# Design review: a minibinder against a PNPLA domain-containing protein

Target, a PNPLA domain-containing protein: MTKPIRVALSGSGFRLPAHLGALRAIHDAGFDVVELAGTSGGSIVAALYAAGMTLDEMYDLCMSLDWSPMMRFSPWSLLTKQALCNGDALLELLTKHTEGKTFAALDVDLKVIASDLASEAEFQFSRDKTPDVPIALAARASASIPIVFAPVEHNGAVLVDGGCTDNMPASDLTVDEVPRLGIYLVSTDSPLLPGRRGLATLAPRIIDLLLASNEESHVALDTHNGAQIVPIQTGYASSFDRKMPAETRLRLFKDGYSATAAALENLH

Starting binder: WREELRAVFRIVLTLLFAFFFRRRGGRGYRRIAVKVIRNVVKAIKRFSEDSDGEDILTEEELRRLAEDHGFDREFMEEVLR

Predicted structure:
């Protein structure tokens, strides 16, 4: 017996395992995720799930994933696109694992949130608004953090990371009798810790600051909409760690699971 | 350590100002640029509170950096509000 639920996944940087822990807890509690909204790293998890990857397949991917190919410095991209990384490797990864599916092909009502520089507003990819767009392109656009990845141009829109307008997309969920849950990854510690020094760490520090600033949001934004926000403390994990240790990935998963399971016990 | 943090923060802001700068005065990007730069400034201030409570970059330094990159005083007033 399953109960419908609508879920929003916040920006996460490379802390994707925490979102997987949350989704596993939701599944274990007997819920059927009928709608997913995601921003940045949350949109990556949401797109993989909506494309039909099982939670076990997503776990295996996220526990072994090396972000290094996607985060390679590109002097050409910096000169031509004002971005440290060109983003092609990320799009290729997402396209592979989503099998090129469009929003119209999905059983789950997927919403991917980007920010449009041209209109200066939130841009929503969804079945209703962009049925024929590949969900990999939407997630790539949603994760285009300024300076880190080049913007994505789409039908006159100039799309950057969704965290620039809406880091916790609970307000993009359908409002009806189905419960709404927002999974918010909290960065509580400084990613530029005192005691670590040297110019060799400059690029990682730049990326960490950009990721941390992108996670600044108003977590309580949708309290009058009735969505329950589940904060998951993830400050022990570096937003930049391209080769995150297995023990850190496991901790993220377990903390996401535990916080979400506890929140679901209070959901009626 | 503070000097390295100052360098990182200045480089990040310089890159952001260059990213959002347009030849015609940044028209069309203003609202998102304000939000993004405000969030970076908030993160910088949070690092200051976590360290020793002293500002790594002062508001005057922030205004000067923005002006050096072609952003007007009203832009930075919005950011710092």
């Amino acid at each position: 017996m399953t109960k419908p639920i609508r879920v929003a996944l916040s920006g996460s940087g490379f802390r994707l395992p925490a979102h997987l822990g949350a989704l596993r807890a939701i599944h274990d509690a007997g819920f059927d995720v009928v709608e997913l909204a995601g921003t940045s790293g949350g949109s990556i998890v949401a797109a993989l799930y909506a494309a039909g990857m099982t939670l076990d397949e997503m776990y295996d991917l996220c526990m072994s994933l090396d972000w290094s190919p996607m985060m390679r410095f590109s002097p050409w991209s910096l000169l031509t696109k004002q971005a440290l990384c060109n983003g092609d490797a990320l799009l290729e990864l997402l396209t592979k694992h989503t099998e090129g599916k469009t929003f119209a092909a999905l059983d789950v009502d997927l919403k991917v949130i980007a920010s449009d520089l041209a209109s200066e507003a939130e841009f929503q990819f969804s079945r209703d608004k962009t049925p024929d767009v590949p969900i990999a392109l939407a997630a790539r656009a949603s994760a285009s953090i300024p300076i880190v990845f080049a913007p994505v141009e789409h039908n006159g829109a100039v799309l950057v990371d969704g965290g620039c307008t809406d880091n916790m997309p609970a307000s993009d969920l359908t409002v009806d009798e189905v419960p709404r849950l927002g999974i918010y990854l909290v960065s509580t510690d400084s990613p530029l810790l005192p005691g670590r020094r040297g110019l060799a760490t400059l690029a990682p520090r730049i990326i960490d600051l950009l990721l941390a600033s992108n996670e600044e949001s108003h977590v309580a934004l949708d309290t009058h909409n009735g969505a329950q926000i589940v904060p998951i403390q993830t400050g022990y994990a570096s937003s930049f760690d391209r080769k995150m240790p297995a023990e850190t990935r496991l901790r993220l998963f377990k903390d996401g699971y535990s916080a979400t399971a506890a929140a679901l016990e209070n959901l009626h | 350590w503070r000097e390295e943090l100052r360098a990182v923060f200045r480089i990040v802001l310089t890159l952001l100002f260059a990213f959002f700068f347009r030849r015609r005065g940044g028209r069309g990007y203003r609202r998102i640029a304000v939000k993004v730069i405000r969030n970076v400034v908030k993160a910088i201030k949070r690092f200051s509170e976590d360290s020793d409570g002293e500002d790594i970059l002062t508001e005057e330094e922030l205004r000067r950096l923005a002006e050096d990159h072609g952003f007007d005083r009203e832009f930075m007033e919005e950011v710092l509000r």

All structures were computed, and every binding outcome was inferred from them rather than measured.

## 1. p.Leu16Glu and p.Asn39Asp

Binder Leu16, in the first helix, lay against target Ile147 and Leu210, while Asn39, in the second, met target Ser213 and Glu216. For this pair of mutations, predicted binding was far lower than for the start. No reliable pose emerged. Burying a carboxylate among aliphatic side chains was a plausible cause, although p.Leu16Glu was not tested alone.

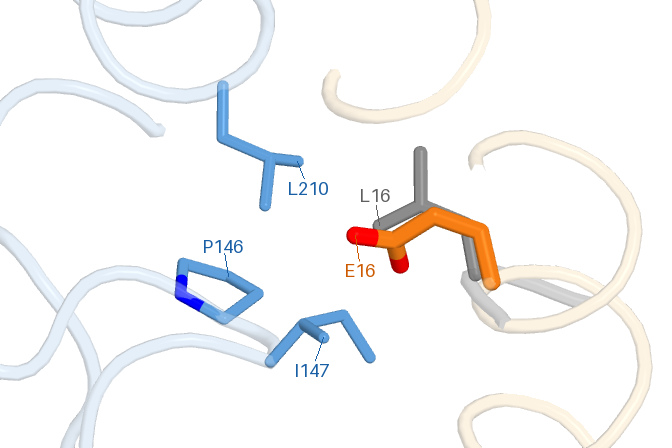
The p.Leu16Glu mutation overlaid on the earlier pose near target Ile147 and Leu210, with the old side chain gray, the new one orange and target residues blue. The close-ups each come from a single predicted structure, whose polar contacts are dashed; the discussion ignores those that don't recur across predictions.

## 2. p.Phe19Ile and p.Lys35Phe

Binder Phe19 covered target Pro146, Ile147, Pro151 and Val160, while binder Lys35 grazed target Cys164. With both mutations included, the variant was predicted to track the incumbent, still the starting design, closely. Ile19 gave up target Pro151 and Val160 but reached Gln82, and Phe35 settled against target Cys164. Gains may have offset losses.

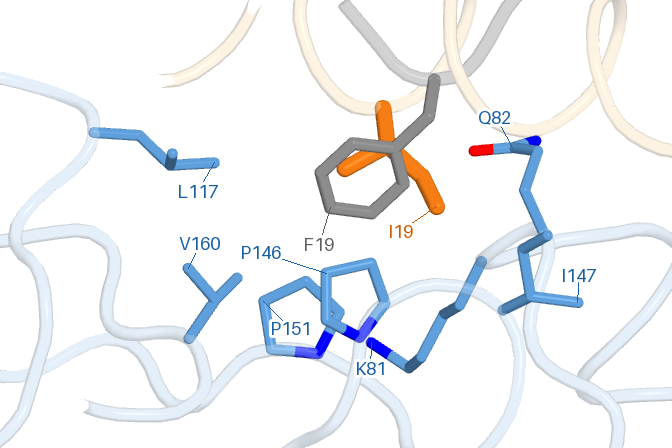
The p.Phe19Ile mutation with target Gln82, Pro146, Ile147, Pro151 and Val160.

## 3. p.Glu4Arg, p.Phe19Leu and p.Tyr29Glu

Binder Glu4 formed a salt bridge with target Arg205 and touched Arg197. Binder Phe19 occupied its hydrophobic patch, and Tyr29 contacted target Leu117 and Glu120. The modelled outcome was a greatly destabilized complex. The binder could not be placed with confidence, so charge repulsion between its Arg4 and the target arginines remained only one possible explanation.

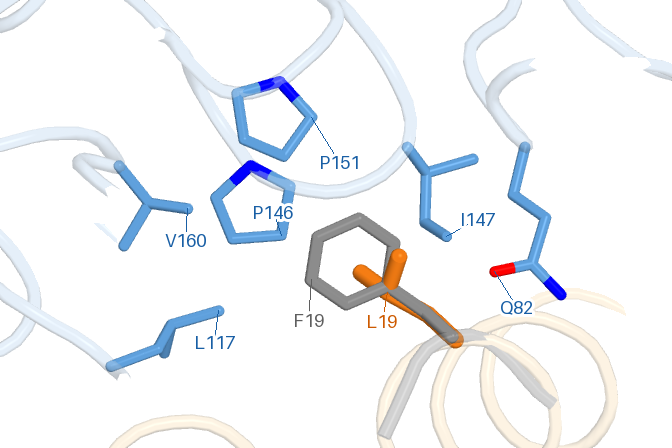
The p.Phe19Leu mutation overlaid on the earlier pose near target Pro146, Ile147 and Pro151.

## 4. p.Phe19Arg, p.Phe20Trp and p.Ala43Asp

Binder Phe19 sat on the patch around target Pro146, Phe20 on target Leu117, and Ala43 on target Ser213. These mutations likely made a far looser binder than the incumbent, according to the prediction. No convincing complex formed. Charge or extra bulk on a nonpolar surface could have been responsible, as could the new aspartate.

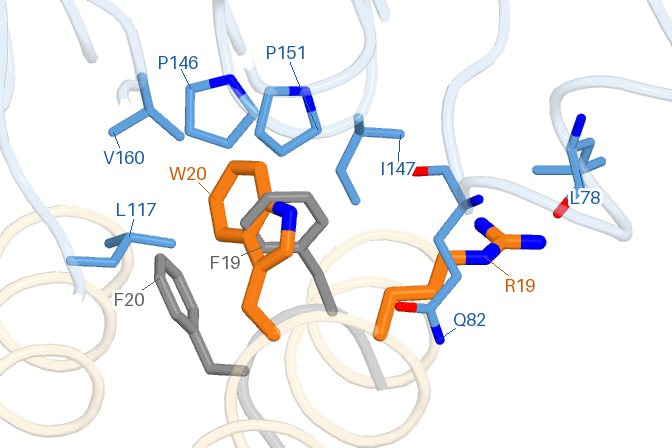
The p.Phe19Arg and p.Phe20Trp mutations overlaid on the earlier pose near target Leu117, Pro146 and Ile147.

## 5. p.Gly25His and p.Lys35Arg

Binder Gly25, in the loop between the helices, had no lasting target contact, and Lys35 only brushed target Cys164. Under this variant, interaction was predicted to be favoured, and both mutations were carried forward. Arg35 hydrogen-bonded to the backbone of target Cys164 and Thr165, while His25 found no consistent partner. Arginine's broad guanidinium group suits neighbouring carbonyls, but neither mutation was isolated.

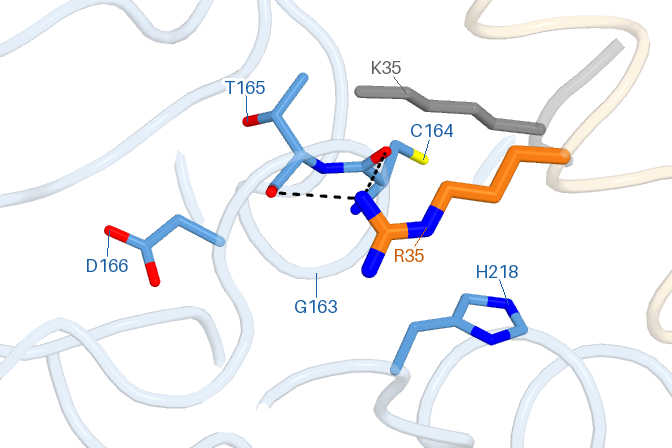
The p.Lys35Arg mutation with target Cys164 and Thr165.

## 6. p.Arg23Tyr

Binder Arg23, late in the first helix, hydrogen-bonded to target Gln82 and the Lys81 backbone, and touched Pro151. For p.Arg23Tyr, computed binding was higher, making this the incumbent. Tyr23 kept the backbone bond and rested against target Lys81, Pro151 and Val158. Its ring probably fitted this largely nonpolar surface better while still offering a hydrogen-bond donor.

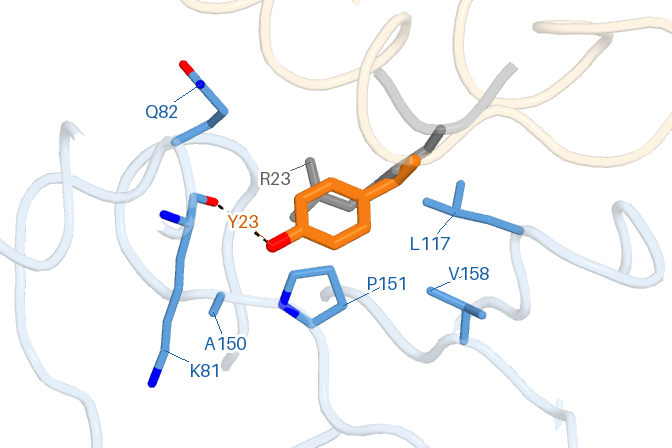
The p.Arg23Tyr mutation with target Lys81, Pro151 and Val158.

## 7. p.Arg22Phe, p.His25Asp and p.Val40Leu

Binder Arg22 bonded to the target Thr80 backbone and touched Gln82. Binder His25 now met target Ala118, and Val40 skimmed target Leu209 and Leu210. With these mutations included, the binder was expected to underperform the incumbent. Phe22 and Leu40 packed against their predecessors' partners, but the Thr80 bond disappeared and Asp25 left target Ala118. Those losses may have outweighed the added packing.

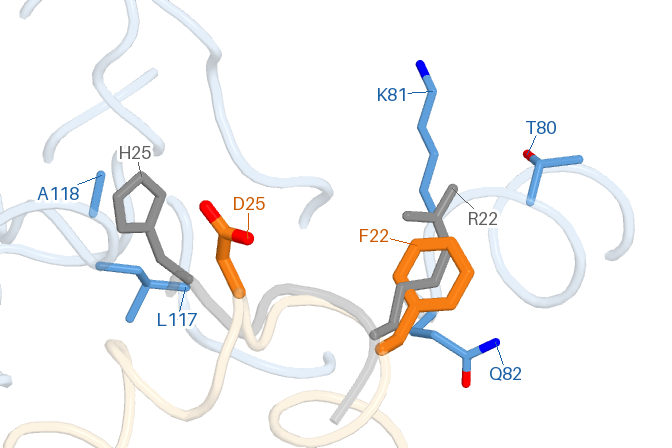
The p.Arg22Phe and p.His25Asp mutations with target Thr80, Gln82 and Ala118.

## 8. p.Leu16Met, p.Phe19Met and p.Arg46Gln

Binder Leu16 touched target Ile147 and Leu210, Phe19 filled its patch, and Arg46 paired with target Asp189. The predicted outcome was a less stable complex. Met16 preserved its contacts, but Met19 retained only target Gln82 and Pro146, and Gln46 lost the salt bridge. Poorer coverage by the flexible Met19 was a plausible contributor.

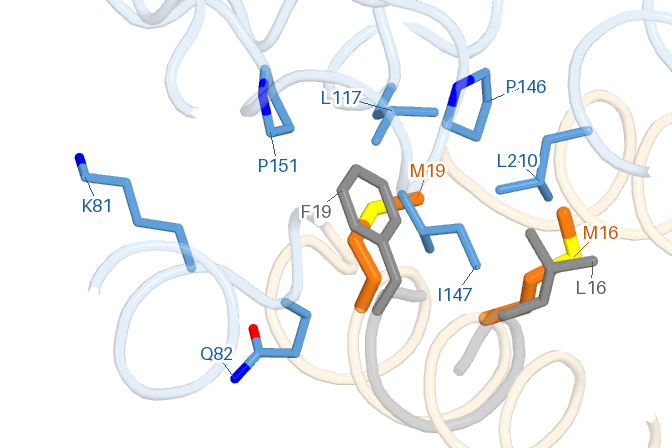
The p.Phe19Met and p.Leu16Met mutations with target Pro146, Ile147 and Leu210.

## 9. p.Arg30Trp, p.Arg35Lys and p.Arg46Ile

Binder Arg30 grazed target Glu120, Arg35 bonded to the target Thr165 backbone, and Arg46 paired with target Asp189. In the model, these mutations made the binder neither tighter nor looser. Trp30 stayed peripheral, Lys35 bonded to the target Cys164 backbone, and Ile46 disengaged. This suggested that the salt bridge was dispensable and that lysine could also serve at position 35.

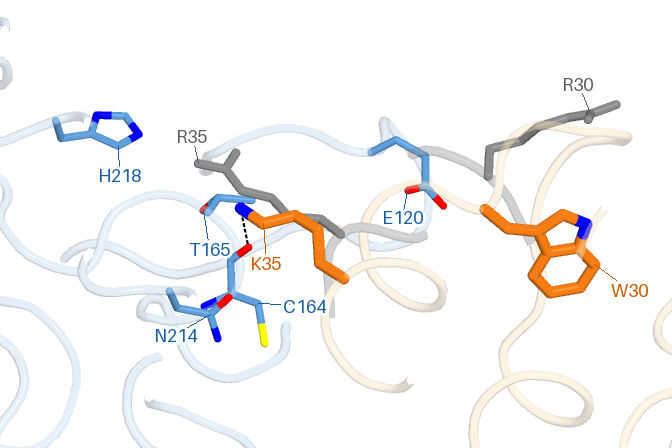
The p.Arg35Lys and p.Arg30Trp mutations with target Glu120, Cys164 and Thr165.

## 10. p.Arg22Ile

Binder Arg22 hydrogen-bonded to the target Thr80 backbone and lay along Gln82. Under p.Arg22Ile, predicted interaction was strongly disfavoured. Ile22 kept only target Gln82, and elsewhere binder Leu16, Phe20 and Ile32 lost target Leu210, Pro146 and Ser115, respectively. A β-branched, nonpolar residue at this polar edge may have shifted the binder's seating.

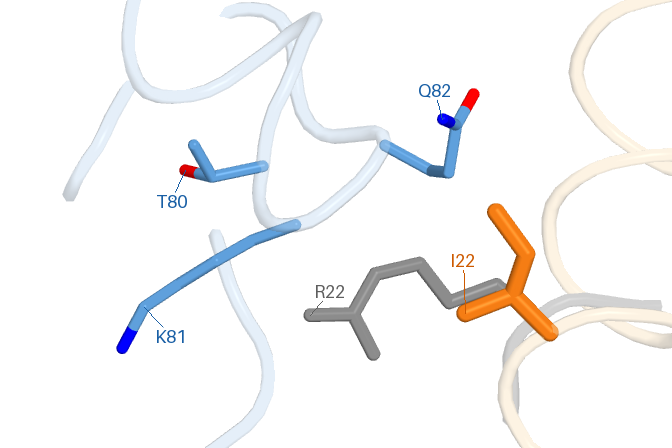
The p.Arg22Ile mutation with target Thr80, Lys81 and Gln82.

## 11. p.Arg31Lys

Binder Arg31, opening the second helix, hydrogen-bonded to target Glu120 through both backbone and side chain. For p.Arg31Lys, predicted binding held steady, and the incumbent stayed. Lys31 kept the backbone bond, implying that the side-chain bond added little.

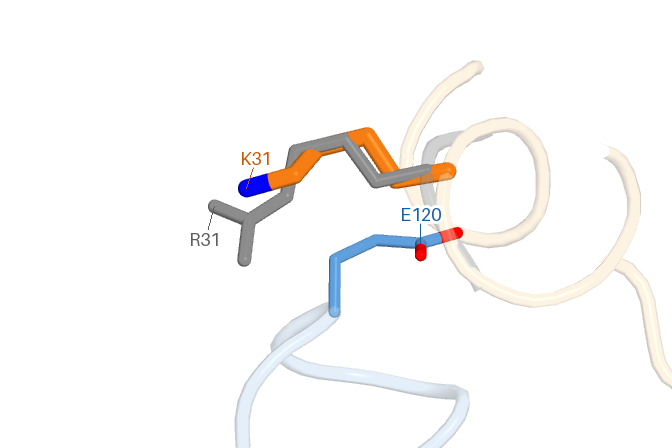
The p.Arg31Lys mutation with target Glu120.

## 12. p.Arg22His

This mutation again replaced the binder arginine that engaged target Thr80 and Gln82. With histidine included, the variant was predicted to stay close to the incumbent. His22 touched target Gln82 without the Thr80 bond, so losing that bond could not alone explain the isoleucine result. Polarity or shape may have mattered more, though a new salt bridge from binder Arg30 to target Glu120 could have compensated.

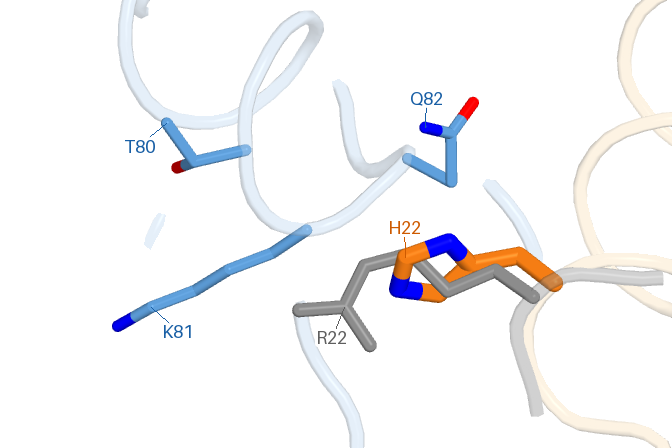
The p.Arg22His mutation with target Thr80, Lys81 and Gln82.

## 13. p.Trp1Leu and p.His25Asp

Binder Trp1 rested on target Leu192, and His25 on target Ala118. The computed outcome was a destabilized complex. Leu1 moved to target Pro194, Asp25 had no stable partner, and binder Ile32 lost its backbone bond to target Glu120. Both Asp25 variants lost that bond and fared worse, which cast suspicion on the aspartate without isolating it.

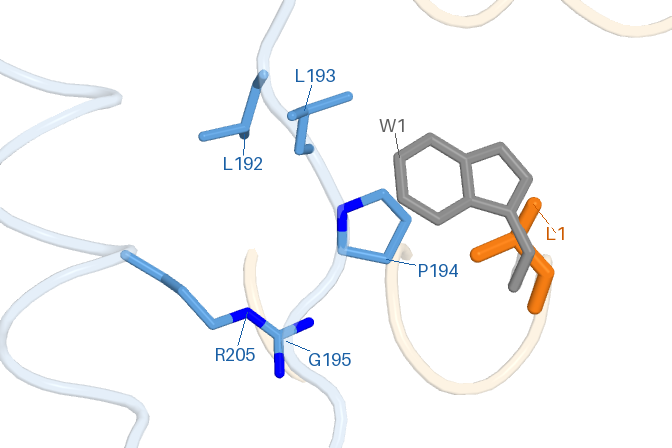
The p.Trp1Leu mutation with target Leu192, Leu193 and Pro194.

## 14. p.Phe19Met, p.Ile32Met and p.Arg46Pro

Binder Ile32 nestled among target Ser115, Leu117, Glu120 and Thr165, while binder Phe19 held its patch and Arg46 met target Asp189. These mutations were predicted to make a much looser binder. Met19 kept only target Pro146, Met32 lost target Thr165 and the Glu120 backbone bond, and Pro46 made no lasting contact. Thinner packing and proline's disruption of the helix could both have contributed.

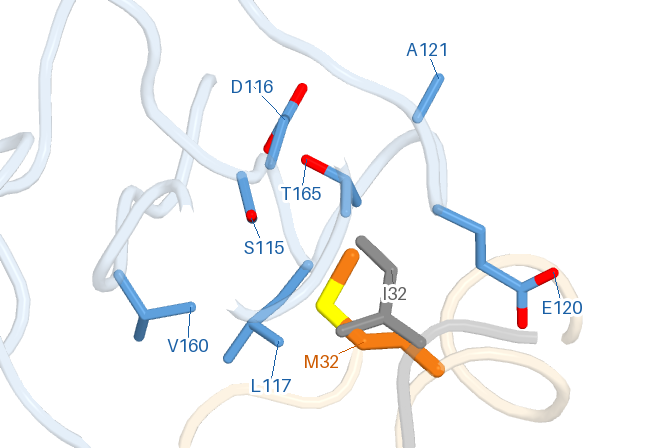
The p.Ile32Met mutation with target Ser115, Leu117, Glu120 and Thr165.

## 15. p.Ala18Val

Binder Ala18, in the first helix, scarcely reached target Gln82. Under p.Ala18Val, modelled interaction was essentially unaffected, and the mutation was not kept. Val18 leaned on that glutamine, but a small nonpolar contact with a polar residue apparently offered little.

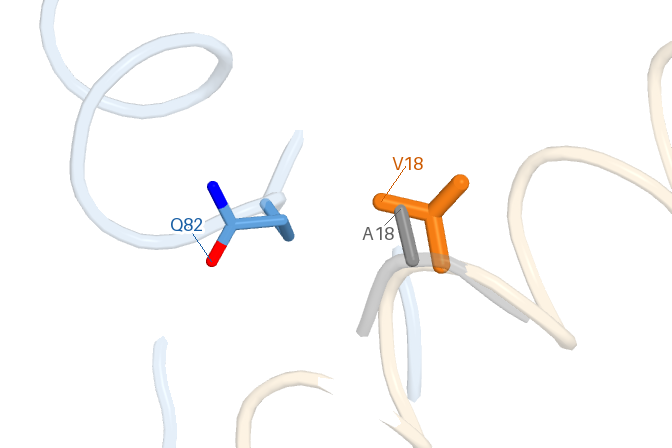
The p.Ala18Val mutation with target Gln82.

## 16. p.Ala18Arg, p.Arg31Lys and p.Asp50Ala

Binder Ala18 brushed target Gln82, Arg31 bonded to target Glu120, and Asp50 had no regular partner. For this combination, predicted binding was higher, and all three mutations were retained. Arg18 lay against target Gln82, Lys31 kept its backbone bond, and Ala50 met target Leu193. Since p.Arg31Lys alone had been neutral, the gain probably came from longer reach at position 18, removal of charge beside a leucine, or both.

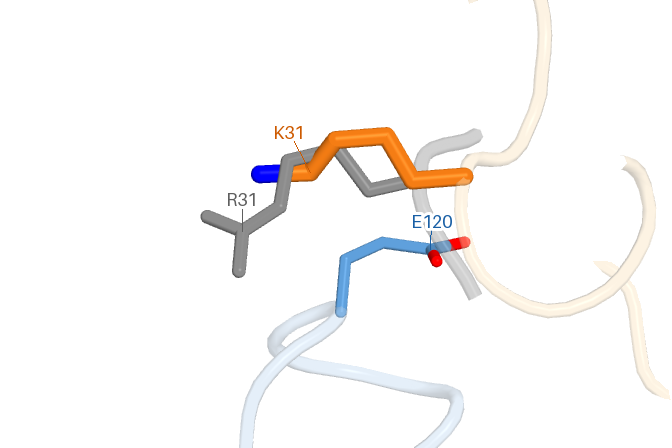
The p.Arg31Lys mutation with target Glu120.

## What the predictions favoured

Variant 16 was the best overall, predicted to bind far better than the start and with a confidently modelled interface. It carried p.Ala18Arg, p.Arg23Tyr, p.Gly25His, p.Arg31Lys, p.Lys35Arg and p.Asp50Ala.

Final binder: WREELRAVFRIVLTLLFRFFFRYRHGRGYRKIAVRVIRNVVKAIKRFSEASDGEDILTEEELRRLAEDHGFDREFMEEVLR

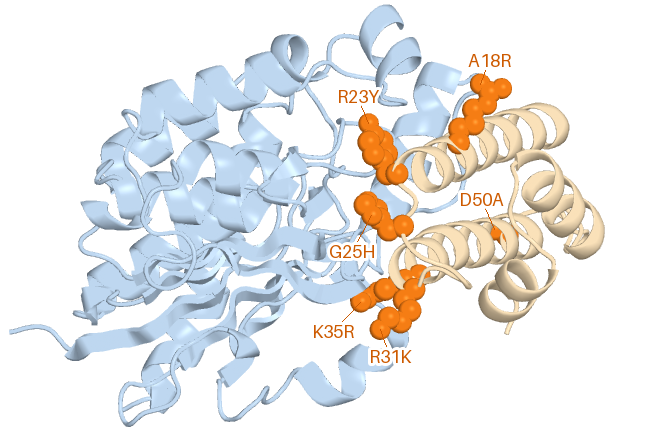
The final complex, with the target pale blue, the binder pale orange and side chains that differ from the start as orange spheres.

The predictions favoured a hydrophobic face on the binder's first helix: Val8, Phe9 and Val12 against target Ile206, Leu15 and Leu16 against target Ile147, and Phe19 and Phe20 around target Pro146. Binder Tyr23, combining ring packing with a hydrogen bond, was the only improvement isolated to one mutation. Near target Gln82, polar side chains suited the binder, with arginine at 18 and arginine or histidine at 22.

On the second helix, the preferred design kept Ile32 beside target Leu117, backbone bonds to target Glu120, a donor at 35 for the target Cys164 and Thr165 backbone, and nonpolar residues facing target Leu192 and Leu193. Binder positions 30, 31 and 46 tolerated some substitution.

The clearest thing to avoid was isoleucine at binder position 22. Charge at 16 or 19, arginine at 4, methionine at 19 or 32, aspartate at 25 and proline at 46 also appeared only in variants predicted to bind less well, though always alongside other mutations.